# A nanobody against a DUF7674 protein

The target is a DUF7674 domain-containing protein from Sphingobacteriaceae, or possibly one domain of it. The site is mostly helical, includes a short loop, and mixes hydrophobic and charged side chains.

Target sequence: METKVIKTIREWLPQVIHEQICDDYTALQSLAGYFLQHIHGDEDQQAMAIEAAQIVNILYLNGKLHDKNAIENEFLSIIANEETPKSLKKHLAFFPKELRQVYLKTIIEN

Starting nanobody: DVQLQESGGGLVQAGGSLRLSCAASGSISDFNLMGWWRQAPGKEREFVARITDSGITQLADSVKGRFTISIDSAENTLALQMNRLKPEDTAVYYCFAIRARRYWGQGTQVTVSS

Structure prediction before any mutation:
Amino acid sequence: METKVIKTIREWLPQVIHEQICDDYTALQSLAGYFLQHIHGDEDQQAMAIEAAQIVNILYLNGKLHDKNAIENEFLSIIANEETPKSLKKHLAFFPKELRQVYLKTIIEN
Amino acid sequence: DVQLQESGGGLVQAGGSLRLSCAASGSISDFNLMGWWRQAPGKEREFVARITDSGITQLADSVKGRFTISIDSAENTLALQMNRLKPEDTAVYYCFAIRARRYWGQGTQVTVSS
């Protein structure tokens, strides 16, 4: 019934998964919004953004091609669209090392 | 197959200090995030501190200013320096690490007497 992506996000960050969310696309979009909402905040808010990125990295490392593509398109690309030269260094510091490489590729290919 | 092993726990008087260490069976630099949780008898597990591979730290409000978290790459350990200990800091302290999943240590007992 519930996908692995939605189940994982709900276990770590239940507040990101609203009752209407029933597919991986909207779940990842919601998580991207959560990340962007918290990334410029104080230490506690930044911790929330860091947690979101850790969840995505776990899903990416354990995911099949479909999961990786969904993460790239519905999470990383959304964040990349907000990226500026000044914000890139900050965002990279919040990503786990594996996602940093994927994120940089996403920026270059945009 | 990652194993985490805590050390440095024990009995200490209020106001004292302890330094916890967490050793990993592999390279500690392979993890993206490491940290400490604690659990007192009859209570739920409580976040204490964490550090990312990029050096960003977070501490729980209850320990800010008293505890410091660090990674010692040369010793291949995660450390928690605990100063000005209080009886309410009494708990089993668990190391955790994250990469493809979350890994937990077995825990080390910290007891702070009045």

Every structure here is predicted, and every outcome is computed from those structures rather than measured. Numbering is sequential along each chain, not by an antibody scheme. Each trial makes substitutions in the parent, the best nanobody so far.

## Around target Lys97 and Leu61

In the nanobody, Phe31 of CDR1 and Ala100 of CDR3 use their backbones to hydrogen-bond to target Lys97 and Asn62, respectively. What comes of changing phenylalanine 31 to leucine and alanine 100 to phenylalanine?

Predicted affinity is higher, and this becomes the parent. Phe100 keeps the bond and adds packing against target Leu61, while Leu31 only grazes Lys97. Binder Asn32 loses its bond to the Lys97 backbone but gains one to target Asn57, and binder Asp53 now engages Lys97. Covering Leu61 plausibly helps, though neither substitution is tested alone.

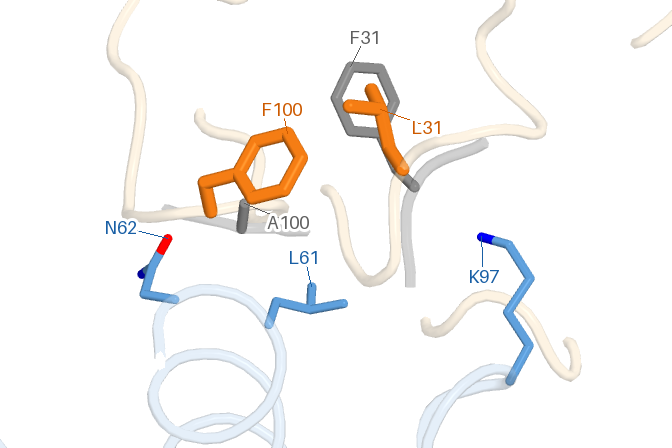
Alanine 100 to phenylalanine and phenylalanine 31 to leucine near target Leu61, Asn62 and Lys97, with old side chains gray, new ones orange and target residues blue. Throughout, dashed lines are the polar contacts of just the one model drawn; the text goes by what most predictions agree on, which may be fewer bonds.

Asp53 in CDR2 forms salt bridges with target Lys97 and Arg100, and Arg99 in CDR3 pairs with target Glu98. How does the design fare with aspartate 53 to isoleucine and arginine 99 to asparagine?

The modelled interaction gets much weaker, and no reliable pose emerges. Both replacements are neutral, so lost charge pairing is a likely cause.

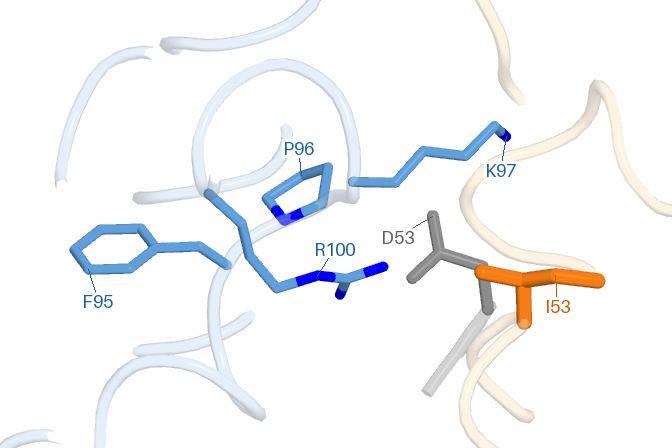
Aspartate 53 to isoleucine, overlaid on the parent's pose, near target Pro96, Lys97 and Arg100.

In CDR1, the Asp30 backbone bonds to target Lys97, while Asn32 hydrogen-bonds to target Asn57 and Glu98 and rests on Pro96. What about aspartate 30 to tryptophan with asparagine 32 to tyrosine?

The pair is predicted to diminish binding sharply, leaving the placement uncertain. Either ring might crowd the interface, and tyrosine probably cannot reproduce asparagine's short-reach hydrogen bonds.

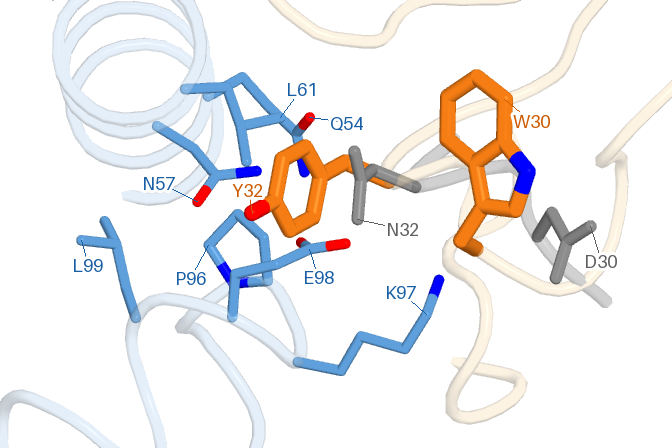
Asparagine 32 to tyrosine and aspartate 30 to tryptophan, overlaid on the parent's pose, near target Asn57, Pro96, Lys97 and Glu98.

Ser54 in CDR2 sits against target Ala93 and bonds to its backbone, while Phe100 covers target Leu61. What follows from serine 54 to glycine and phenylalanine 100 to threonine?

Predicted affinity is far lower. Gly54 makes no consistent contact, and Thr100 keeps the backbone bond to target Asn62 but leaves Leu61. Both losses may contribute.

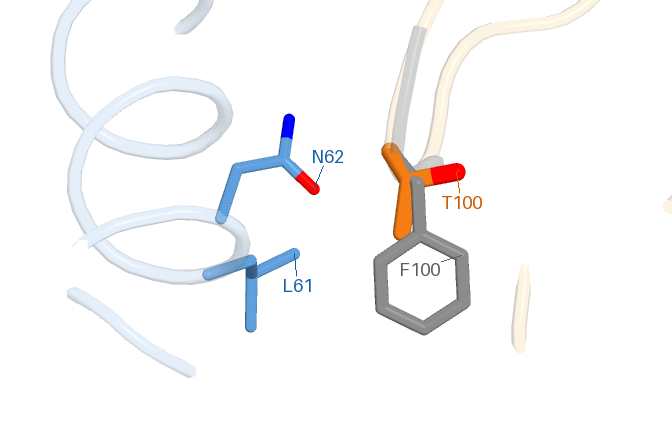
Phenylalanine 100 to threonine near target Leu61 and Asn62.

Binder Asn32 bridges target Asn57 and Glu98. What does asparagine 32 to leucine do alone?

The modelled interaction weakens greatly, with no dependable pose. Leucine is similar in size but has no side-chain hydrogen-bonding groups, suggesting that the amide matters here.

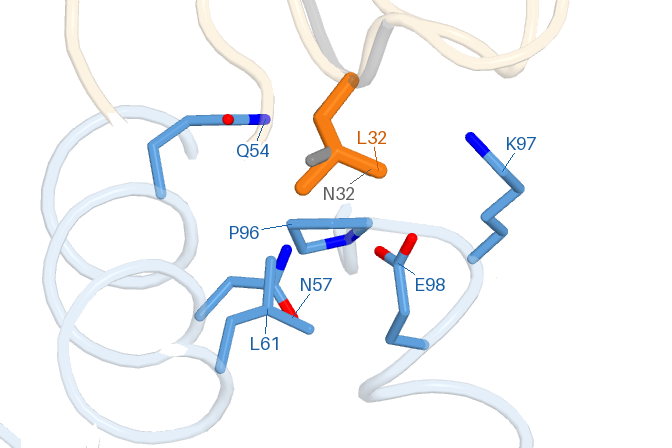
Asparagine 32 to leucine, overlaid on the parent's pose, near target Asn57, Pro96 and Glu98.

## CDR1 and the nonpolar contacts

The backbone of Ser29 in CDR1 bonds to target Lys97, and Phe100 lies against target Leu61. How do serine 29 to aspartate and phenylalanine 100 to isoleucine compare?

They are predicted to diminish binding. Ile100 retains the Leu61 and Asn62 contacts, but Asp29 hardly reaches Lys97. Binder Leu31 and Asn32 gain bonds to that lysine, while Asp53 loses its salt bridge to it and Asn32 lets go of target Asn57. This rearrangement may be the cost, but it cannot be assigned to either substitution.

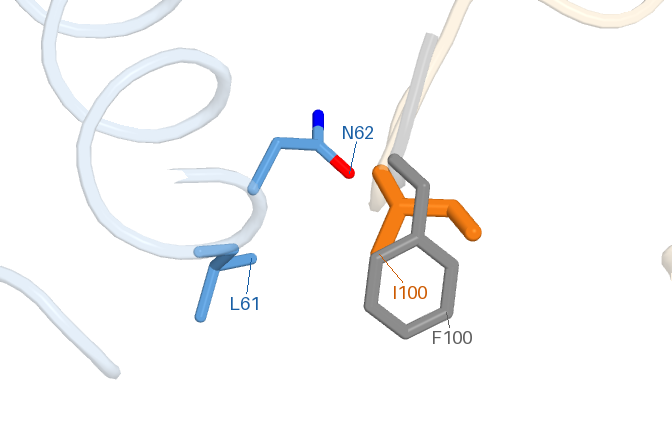
Phenylalanine 100 to isoleucine near target Leu61 and Asn62.

Ile56 in CDR2 nestles among target Ile50, Ala93 and Phe94. What if isoleucine 56 to valine accompanies serine 29 to tryptophan, at the backbone contact with target Lys97?

Predicted affinity is lower. Trp29 preserves the backbone bond, whereas Val56 reaches only Phe94. The shorter side chain probably underfills this hydrophobic patch, although the tryptophan could also contribute.

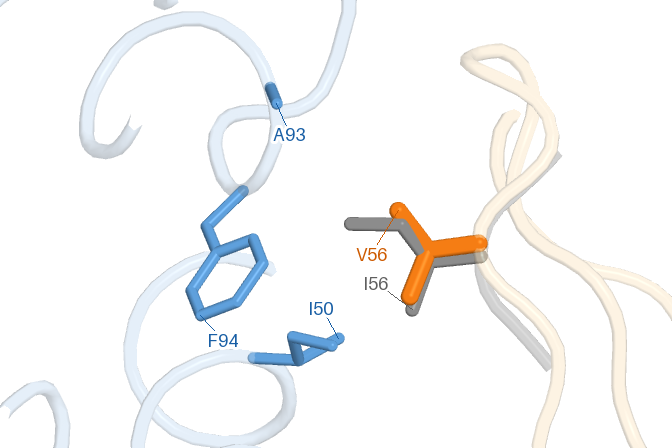
Isoleucine 56 to valine near target Ile50, Ala93 and Phe94.

Leu33 in CDR1 leans on target Gln54. What is the effect of leucine 33 to methionine?

It is predicted to boost binding and is carried forward. Met33 touches the same glutamine, binder Leu31 gains a backbone bond to target Lys97, and Asp53 adds packing on target Pro96. Framework Asp61 also sits less close to the like-charged target Asp44. Flexible, unbranched methionine may let the surrounding loops settle better.

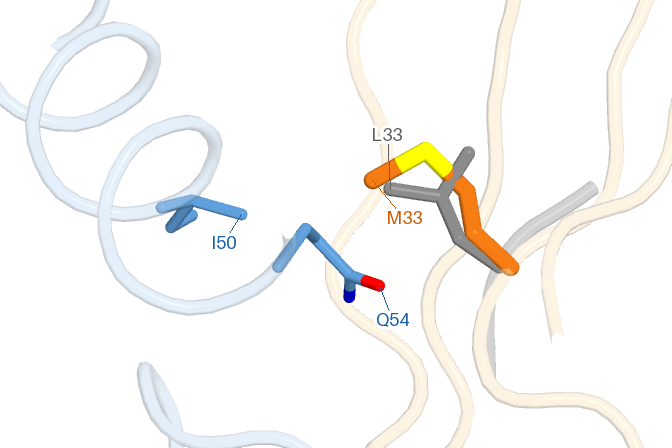
Leucine 33 to methionine near target Ile50 and Gln54.

## The charged contacts of CDR2 and CDR3

Binder Asp53 pairs with target Lys97 and Arg100, and its neighbour Ser54 bonds to target Ala93. What results from aspartate 53 to tryptophan and serine 54 to phenylalanine?

The modelled interaction gets much weaker, and the nanobody has no convincing placement. The rings remove a charge and a hydroxyl, and may be too bulky.

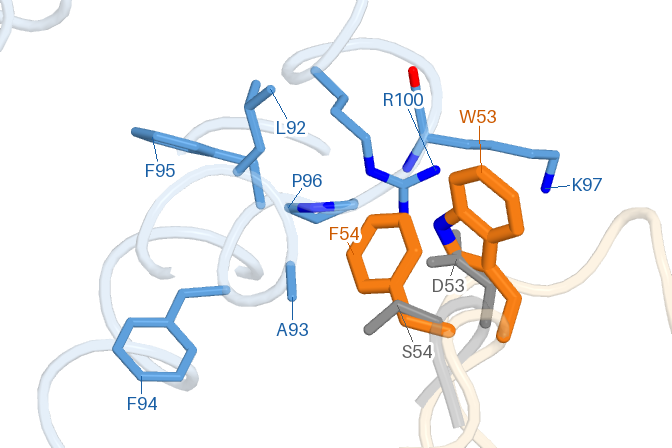
Aspartate 53 to tryptophan and serine 54 to phenylalanine, overlaid on the parent's pose, near target Ala93, Pro96, Lys97 and Arg100.

Binder Arg99 now lies along target Leu61 and pairs with Glu98, though it is also near the positive Lys97. How does arginine 99 to leucine fare?

Predicted affinity is much lower, with no trustworthy pose. The salt bridge seems to be worth more than any relief from repulsion.

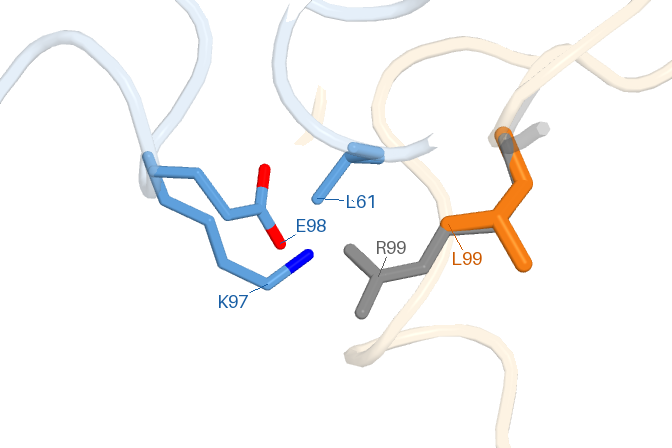
Arginine 99 to leucine, overlaid on the parent's pose, near target Leu61, Lys97 and Glu98.

What about aspartate 53 to tryptophan alone, at the contact with target Pro96, Lys97 and Arg100?

This is predicted to diminish binding severely, again leaving the pose unresolved. The substitution needs no help from Phe54 to do so. Like the isoleucine trial, it suggests that the target's basic residues favor an acidic partner.

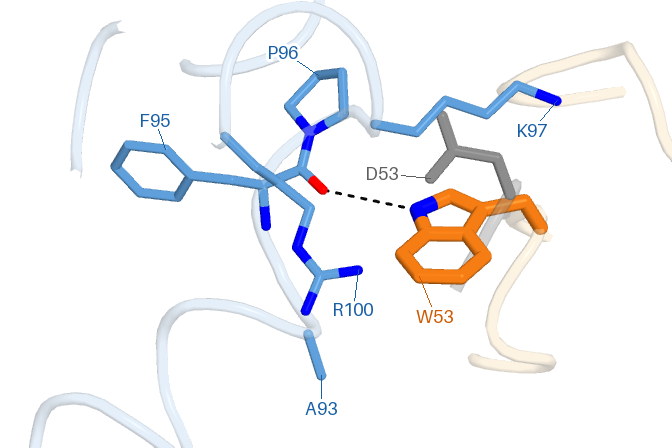
Aspartate 53 to tryptophan near target Pro96, Lys97 and Arg100.

## CDR3 and the neighbouring loops

Thr57 in CDR2 just brushes target Glu43, and Ile98 in CDR3 contacts target Trp12 and Ile58. What do threonine 57 to isoleucine and isoleucine 98 to tyrosine bring?

The modelled interaction gets stronger, and both substitutions enter the parent. Ile57 remains peripheral. Tyr98 gives up Ile58 but packs against target Trp12, Glu51 and Gln54, and hydrogen-bonds to Glu51. A ring with a polar tip suits this mixed surface, making tyrosine the likelier contributor, though it is not isolated.

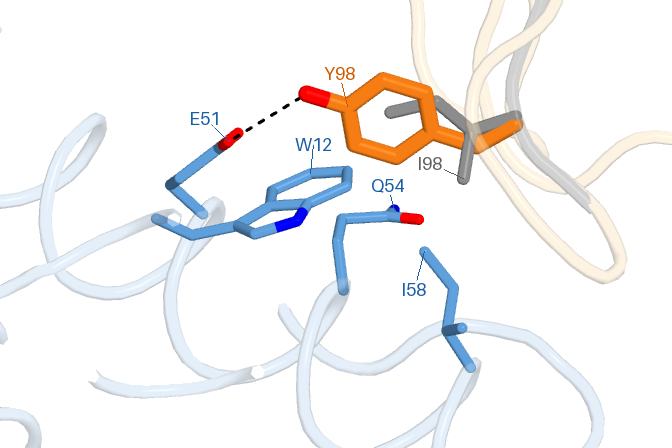
Isoleucine 98 to tyrosine near target Trp12, Glu51, Gln54 and Ile58.

Binder Arg99 still touches target Leu61 and pairs with Glu98. What happens with arginine 99 to phenylalanine?

Predicted affinity is lower. Phe99 keeps the Leu61 packing but loses the salt bridge, and binder Ser29, Asn32 and Asp53 each shed some contact. The drop is smaller than with leucine, albeit from a different parent, and both results point to a need for the charge.

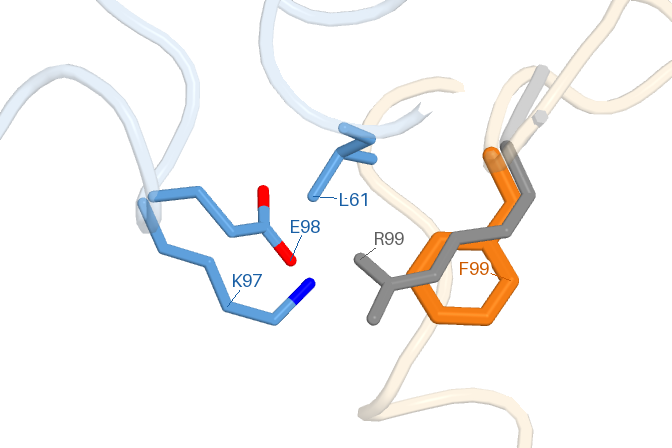
Arginine 99 to phenylalanine near target Leu61, Lys97 and Glu98.

Binder Ser54 bonds to target Ala93, and Tyr98 spans target Trp12, Glu51 and Gln54. Where do serine 54 to isoleucine and tyrosine 98 to lysine lead?

The modelled interaction weakens markedly, and no credible pose is found. Losing the serine hydroxyl, the tyrosine ring or both could account for it.

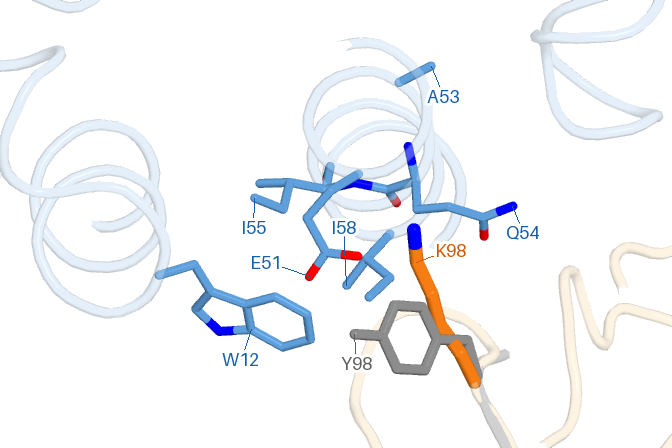
Tyrosine 98 to lysine, overlaid on the parent's pose, near target Trp12, Glu51, Gln54 and Ile58.

Binder Asp30 bonds through its backbone to target Lys97. What does aspartate 30 to serine do?

Predicted affinity is essentially unchanged, so the parent stays. Ser30 makes the same bond, and binder Tyr98 picks up target Ile58. The acidic side chain appears dispensable here.

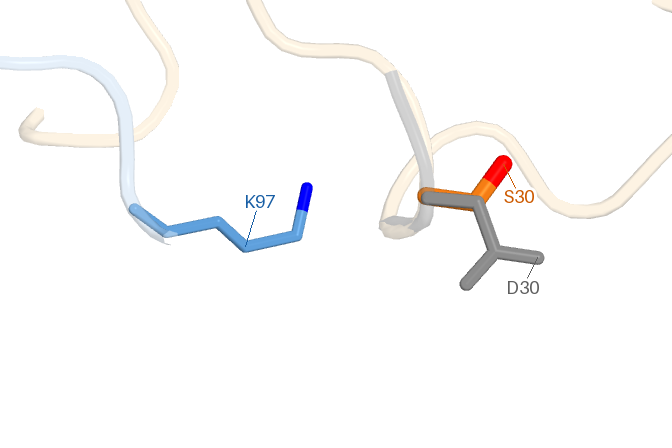
Aspartate 30 to serine near target Lys97.

Binder Tyr98 lies against target Trp12 and hydrogen-bonds to Glu51. How does tyrosine 98 to lysine fare alone?

It is predicted to diminish binding greatly. Lys98 does form a salt bridge with Glu51, but in a different pose and without the tyrosine's packing. Charge pairing apparently cannot replace that packing.

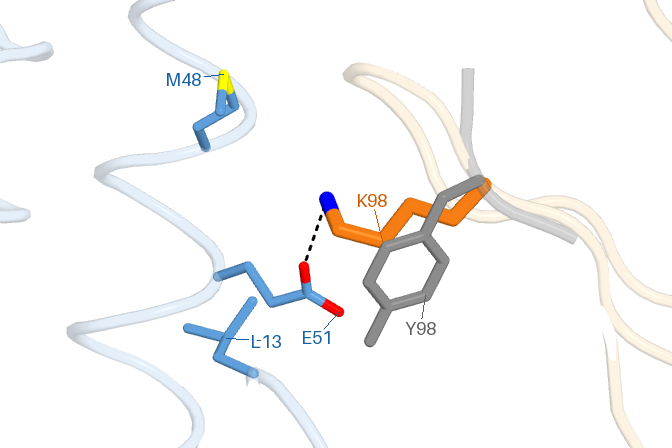
Tyrosine 98 to lysine, with the parent overlaid on the new pose, near target Leu13, Met48 and Glu51.

## The whole interface

The best design carries Leu31, Met33, Ile57, Tyr98 and Phe100. Its predicted affinity is far higher than the starting nanobody's, and its interface is modelled with confidence.

Final nanobody: DVQLQESGGGLVQAGGSLRLSCAASGSISDLNMMGWWRQAPGKEREFVARITDSGIIQLADSVKGRFTISIDSAENTLALQMNRLKPEDTAVYYCFAYRFRRYWGQGTQVTVSS

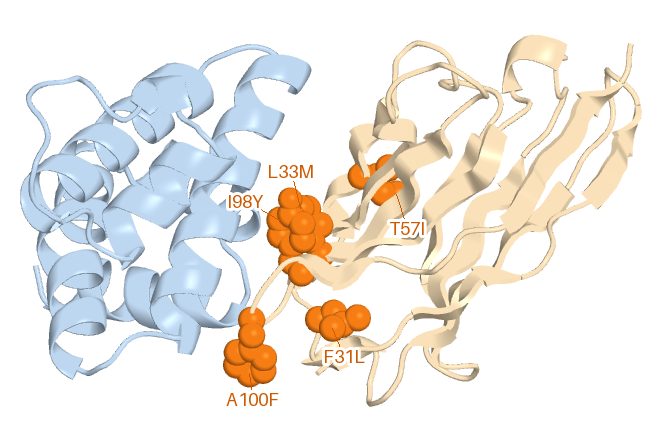
The final complex, with the target pale blue, the nanobody pale orange and side chains that differ from the start as orange spheres.

The predictions favor a polar network around target Lys97, Glu98 and Arg100: binder Asp53 facing the basic residues, Arg99 pairing with Glu98, and Asn32 linking Glu98 to target Asn57. Replacing any of these three with a hydrophobic residue lowers predicted affinity.

Around that network, they favor methionine at binder position 33 against target Gln54. With less certainty, because the substitutions came in pairs, they favor Tyr98 against target Trp12 and Glu51, Phe100 over Leu61, a small polar Ser54 beside Ala93, and Ile56 filling the patch at Ile50 and Phe94. Binder position 30 tolerates serine. The changes to avoid are those that trade the central polar contacts for nonpolar bulk, or give up packing at binder position 98 for a lone salt bridge.